User: The target is a SLATT domain-containing protein from Streptomyces.

Its sequence: MATQIFTLVSVLVGALTSYFATTATERANFRGEMTTRWDERKLDTYIEYLTCTKRIHRAAMAAGRARDQGGDTVYALNEMEENENRRSILFETFFLLSNEKAATAAHAANQRTWELLTAAQIPTSGVAELPSMPVVEALNVLHEAARSDLTISSSIPVR

The starting minibinder: SREEEIEEVEEIIEELEAILSFAEDNLEEMGDDAIDSSNPELTENYKTFYSAYKELRKIYNSQKAKLAALKA

Backbone model:
Amino acid sequence: MATQIFTLVSVLVGALTSYFATTATERANFRGEMTTRWDERKLDTYIEYLTCTKRIHRAAMAAGRARDQGGDTVYALNEMEENENRRSILFETFFLLSNEKAATAAHAANQRTWELLTAAQIPTSGVAELPSMPVVEALNVLHEAARSDLTISSSIPVR
Amino acid sequence: SREEEIEEVEEIIEELEAILSFAEDNLEEMGDDAIDSSNPELTENYKTFYSAYKELRKIYNSQKAKLAALKA
């Protein structure tokens, strides 16, 4: 028992340490990249959609945490639903503006986000039961597809 | 003794509650950054951390069930 717990805590600390080292490096690179070569309208739509989806993910996880701690989920679930309504509207605009690869990735992200939202509404779902990783992975694919779409549009000379 | 076993389980539960709270505090920021970034290292760090959290939660739930059985 104590050995199992010690090993798992070591994994937590190791992953967190790696995270801090990676985040410091990544933030410097990410900011520079975001400010160049992007179609402004597509970029705004992508950011709004990602922001909404991230807020849904955060609210779903907050609902799980509240259940784990014996707290009230009303605020978290309301935040989740509000952002889901907004996301569905934003997706229509994103779908019209993006290429096929980005649109396909956004569809997958919608599916995973809906699965997370559905799980978060189950009264016994704590953090461990929430399908966070499929959402994160789908959004990573979407980010890469959108980056490619925006870069290609920006780098093609218009003459 | 049953009483000693209850005390041992209660100590483990208390320790796990502190560990799980620490992990929960970090999960939000790690998840947010994994979402915002195309860097697969951030997603892998989040995945590894979350997997360890799930295992610790599983151990916690088992100890809570054991304590309930001991006190029944």

Where does the binder sit?

Expert: Its two helices lie against a mostly helical site, including a largely hydrophobic stretch from target I5 to Y19 and a basic patch of target K54, R58 and R65. All structures and binding effects here, however plausible, are computed rather than measured. Each design edits the template, meaning the best binder so far.

User: Binder V9 has no steady contact, while S38 touches target H143 and hydrogen-bonds to R147. What should I expect from V9→T + S38→N?

Expert: Expect roughly unchanged binding, so the template stays. T9 also lacks a steady partner, and N38 hydrogen-bonds to target E144, perhaps offsetting the lost contacts.

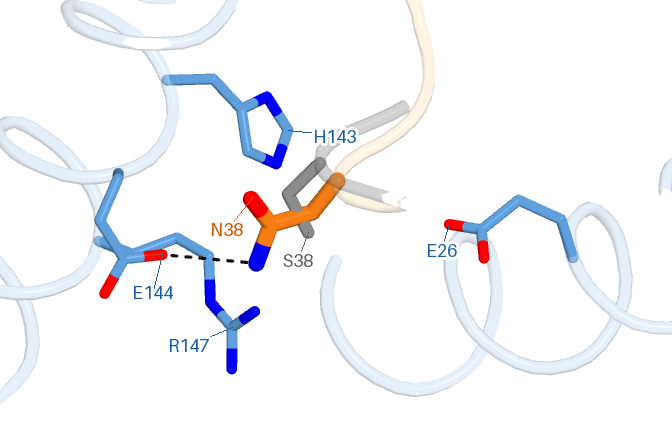
Binder S38→N, old side chain gray and new orange, with target E26, H143, E144 and R147 in blue. Here and below, any dashes link polar atoms that lie close in one sampled model; the text counts only contacts that most of the models share.

User: Binder Y46 hydrogen-bonds to target S132 and rests against M133 and V136; binder A52 meets target V11 and L12. Is Y46→T + A52→L a better binder?

Expert: No, it is predicted to be far poorer, with no reliable placement on the target. Threonine may leave a gap, or leucine may crowd the interface.

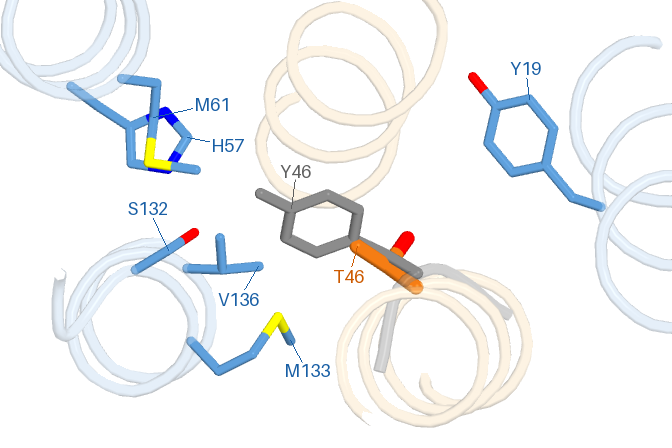
Y46→T with target S132, M133 and V136.

User: Binder E24 touches target R65, hydrogen-bonds to Q69 and lies near D68; binder L27 grazes target V127. Good or bad: E24→D + L27→M?

Expert: Good, by prediction, and this becomes the template. D24 still touches target R65, and M27 settles against target V127. The shorter acid may ease repulsion from target D68, though either edit could be responsible.

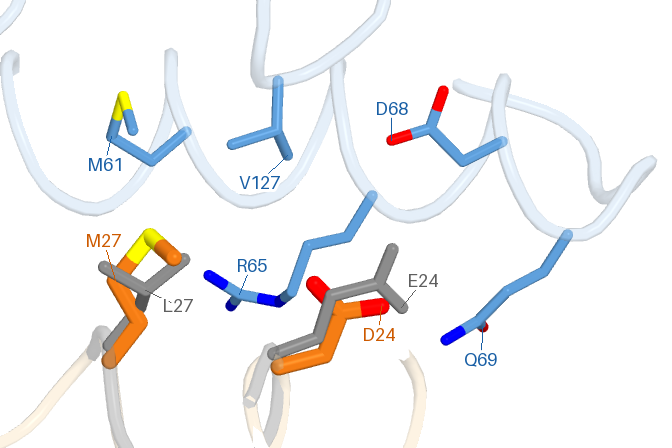
E24→D + L27→M with target R65, D68, Q69 and V127.

User: Binder E29 grazes target Y19, while D32 touches target K54 and salt-bridges to R58. Is the binder improved by E29→G + D32→S?

Expert: It appears not; predicted binding worsens. G29 still grazes target Y19, and S32 only brushes target K54. Losing the charge pair probably costs, and glycine may loosen the first helix.

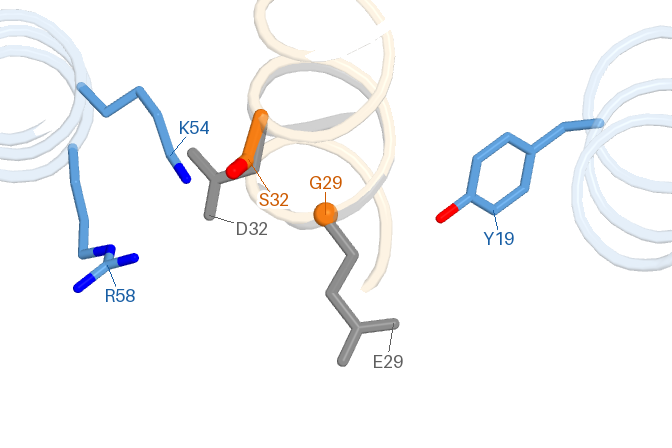
E29→G + D32→S with target Y19, K54 and R58.

User: Binder A23 and E29 only skim target L12 and Y19, respectively. Does A23→L + E29→K hurt binding?

Expert: Yes, predicted binding suffers greatly. L23 now presses on target L12, but binder L56 loses that contact and binder Y53 loses its hydrogen bond to target D68. Leucine may crowd the interface, while K29, still skimming Y19, may repel the basic patch.

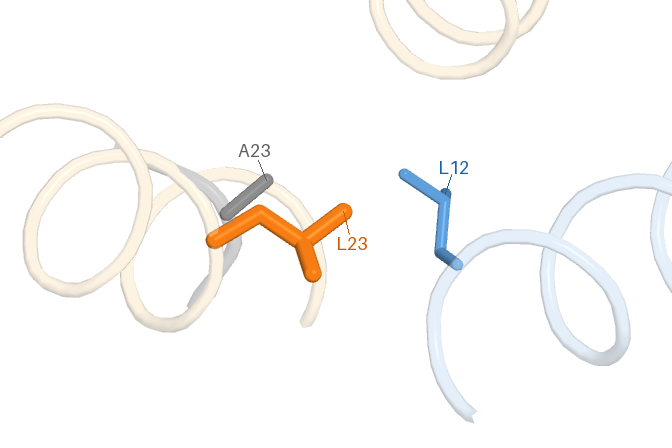
A23→L with target L12.

User: Early in the second helix, binder E41 hydrogen-bonds to target T22, and L42 touches target Y19 and T22. What would you expect from E41→Q + L42→F?

Expert: Expect stronger binding, probably; this is the new template. Q41 rests on target T22, while F42 spans target Y19, T22, T23 and E26. Binder N45 gains hydrogen bonds to target T22 and the S18 backbone. Both the broader ring and these bonds plausibly help.

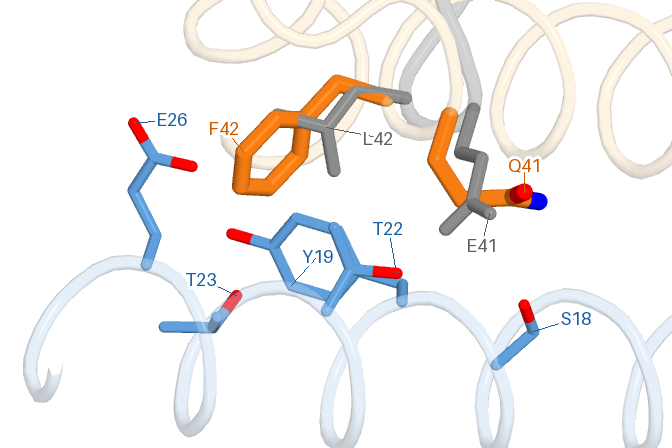
E41→Q + L42→F with target S18, Y19, T22, T23 and E26.

User: Binder M30 lies against target L16 and Y19, and F42 has the contacts just described. Does M30→Y + F42→M beat the template?

Expert: No, it is a far poorer binder in the predictions. Y30 adds packing and a backbone hydrogen bond at target A15, but M42 loses target T23 and E26. Extra bulk at 30 or the missing ring at 42 may disturb the fit.

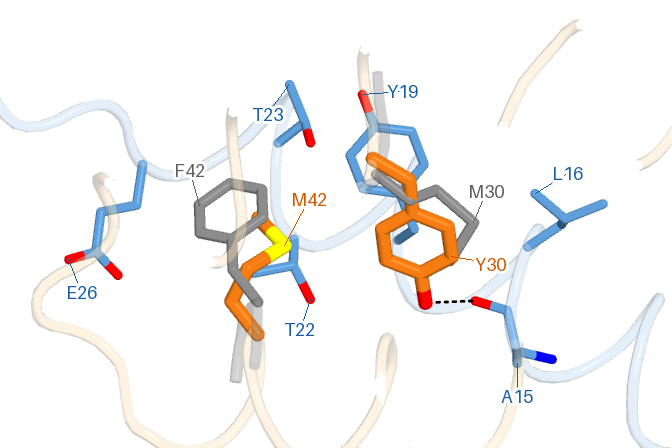
M30→Y + F42→M with target A15, L16, Y19, T23 and E26.

User: Binder M30 meets target L16 and Y19, and Y46 meets target S132, M133 and V136. Good or bad: M30→V + Y46→Q?

Expert: Very bad, as computed. No dependable bound arrangement emerges, so new contacts are unknown. Both replacements shed hydrophobic surface, which may explain it.

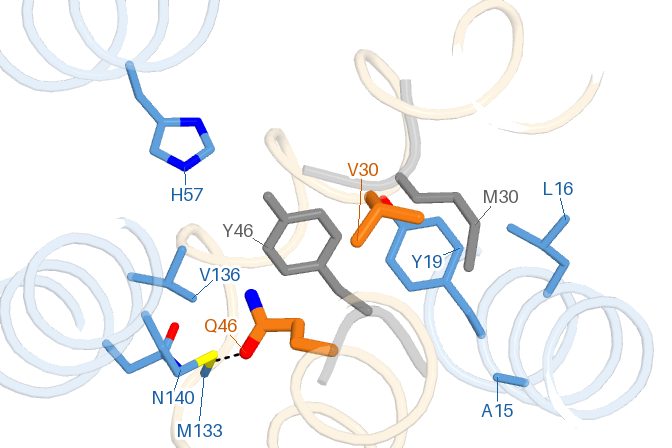
M30→V + Y46→Q with target L16, Y19, M133 and V136.

User: Binder E28 touches target R58 and salt-bridges to R65; binder R57 touches target A128 and salt-bridges to D68. Is E28→F + R57→M an improvement?

Expert: It appears not; predicted binding hardly changes, and the template stays. F28 lies against target R58, M61 and A62, and M57 touches target D68. New packing and a bridge from binder E29 to target R58 may balance the lost charge pairs.

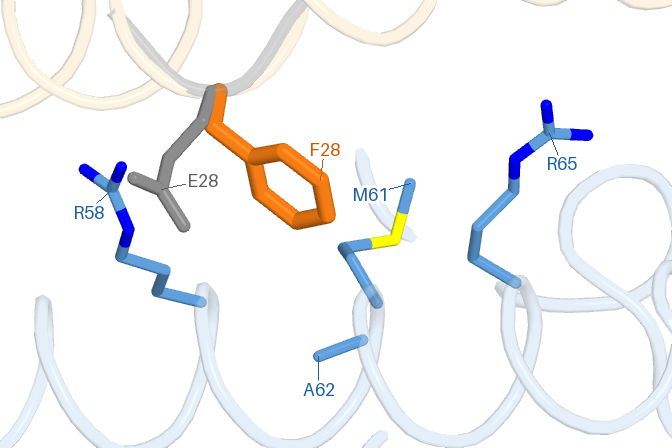
E28→F with target R58, M61, A62 and R65.

User: Binder Y46 still meets target S132, M133 and V136, and R57 pairs with target D68. Does Y46→V + R57→N hurt?

Expert: Yes, modelled binding falls sharply, and the binder's position becomes uncertain. Every design so far that replaces Y46 shares this fate, suggesting the tyrosine is an anchor, although none changes it alone.

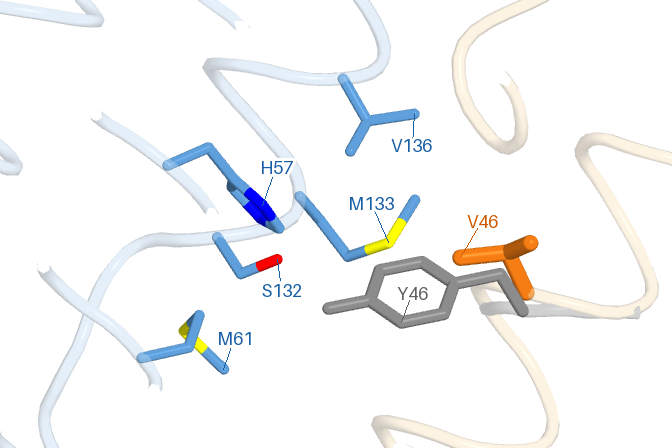
Y46→V, overlaid on the template's pose, with target S132, M133 and V136.

User: Binder M30 and F42 share target Y19, with M30 also on target L16 and F42 on target T22, T23 and E26. What should I expect from M30→I + F42→Y?

Expert: Expect weaker binding, likely. Both keep their partners, and Y42 hydrogen-bonds to target T23, so the local contacts don't explain it. Elsewhere, binder K47 loses its salt bridge to target E137.

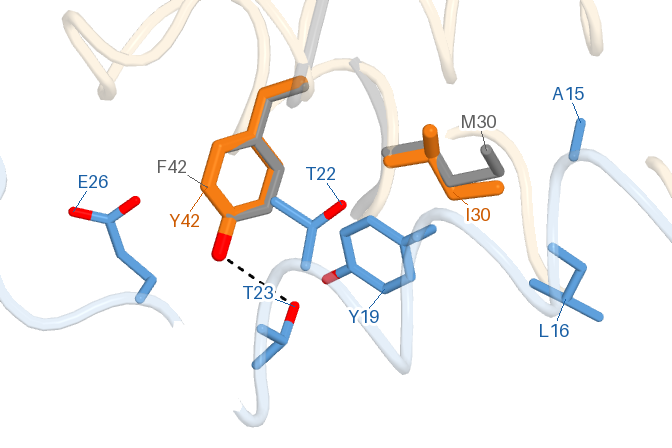
M30→I + F42→Y with target L16, Y19, T22 and T23.

User: Binder A34 brushes target V136 and N140, and D36 salt-bridges to target K54. Is the A34→M + D36→S version better?

Expert: No, it is predicted to be much poorer, without a trustworthy bound structure. Methionine may not fit where alanine sits, and serine lacks the charge to pair with lysine.

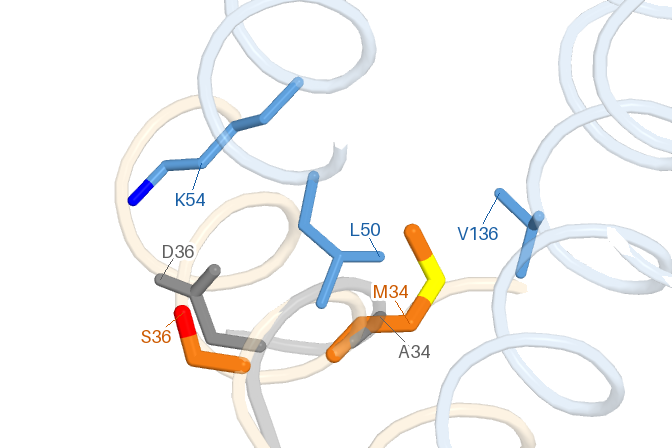
A34→M + D36→S with target L50, K54 and V136.

User: With binder M30 on target L16 and Y19, and D36 paired with target K54, is M30→V + D36→W good or bad?

Expert: Bad for predicted binding, by a wide margin. V30 loses target L16; W36 touches target L50, T51 and K54 but cannot form the salt bridge. The added surface apparently fails to repay these and other lost contacts.

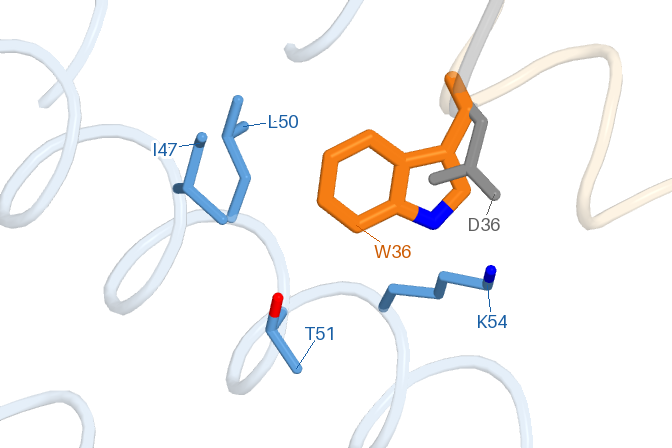
D36→W with target L50, T51 and K54.

User: Binder F22 touches target L16, and E29 grazes target Y19. Does F22→W + E29→D improve the binder?

Expert: It appears so in the predictions, and this becomes the template. W22 covers target L12, V13 and L16, while D29 still only grazes target Y19. The larger ring probably suits this hydrophobic stretch, though its effect is not isolated.

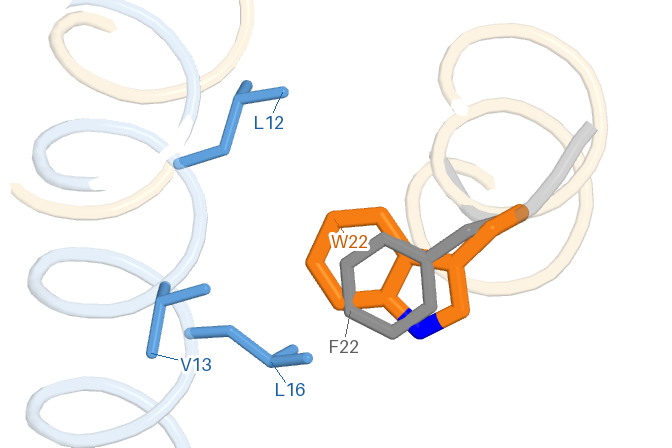
F22→W with target L12, V13 and L16.

User: Binder Q41 touches target T22, and F42 spans target Y19, T22, T23 and E26. Does Q41→E + F42→L hurt?

Expert: Yes, restoring the original pair lowers predicted binding. E41 hydrogen-bonds to target T22, but L42 misses target T23, and binder N45 loses the bonds it had gained. Glutamate may compete with N45 for T22.

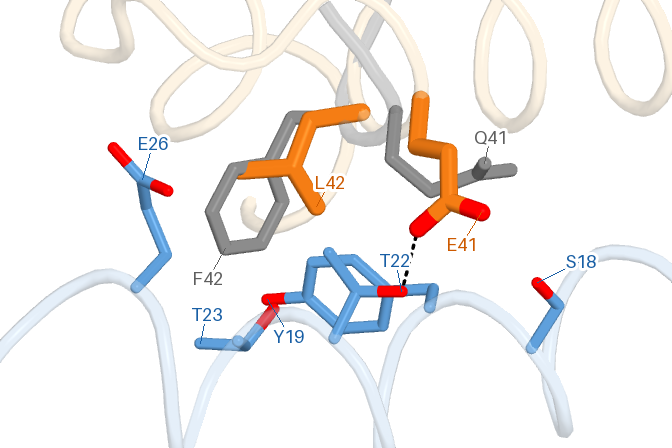
Q41→E + F42→L with target S18, Y19, T22 and T23.

User: Binder I35 touches target K54, H57 and L139, its backbone hydrogen-bonding to H143; binder E55 touches target L8. What would you expect from I35→W + E55→F?

Expert: Expect much weaker binding. F55 keeps target L8, but W35 trades packing against target H57 for H143, and binder D36 loses target K54. Tryptophan may be too bulky here, displacing its neighbor.

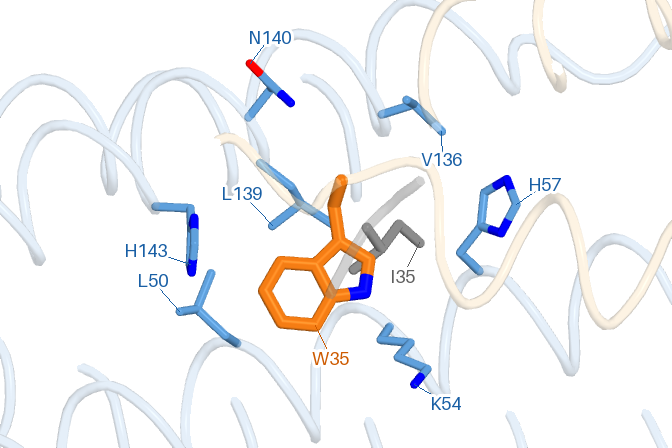
I35→W with target K54, H57, L139 and H143.

User: Binder D24 touches target R65, while E28 salt-bridges to it and touches target R58. Is D24→P + E28→A a better binder?

Expert: No, it is computed to be poorer. P24 keeps target R65 and A28 scarcely reaches target R58. Binder D25 and D29 pick up those arginines, but W22 loses target V13 and L16, perhaps because proline distorts the helix.

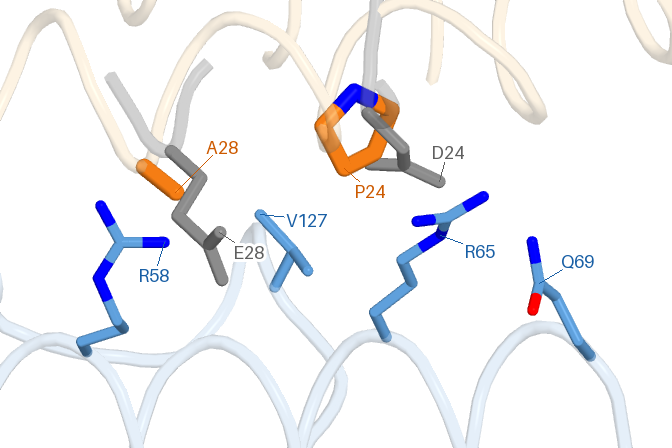
D24→P + E28→A with target R58 and R65.

User: Which design is best overall?

Expert: The one carrying F22→W + E24→D + L27→M + E29→D + E41→Q + L42→F. It is predicted to bind far better than the start, with a confidently modelled interface.

Its sequence: SREEEIEEVEEIIEELEAILSWADDNMEDMGDDAIDSSNPQFTENYKTFYSAYKELRKIYNSQKAKLAALKA

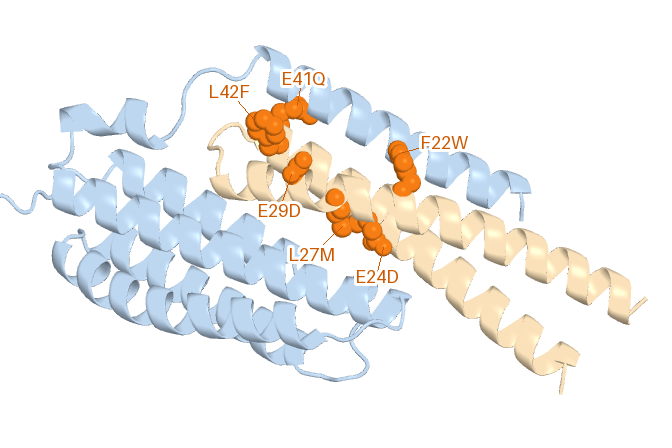
The final complex, target pale blue and binder pale orange, with side chains that differ from the start as orange spheres.

User: What does this target want from a binder?

Expert: The predictions favor broad nonpolar contact along the target's first helix: aromatic rings at binder 22 and 42, alongside methionine at 30, with Q41 and hydrogen-bonding N45 nearby. Unedited binder F49 and L56 line that helix too. Across the site, they favor keeping binder Y46 against target S132, M133 and V136, with binder Y50 beside it, and a moderately sized hydrophobe at 35. Acids at binder 32 and 36 suit the basic patch, and a short one at 24 may limit repulsion from target D68.

They disfavor designs that shrink Y46, replace M30 or F42, remove the acids at 32 or 36, add bulk at 23, 34 or 35, or put proline at 24 or glycine at 29. Because the edits come in pairs, each single-position preference remains an inference.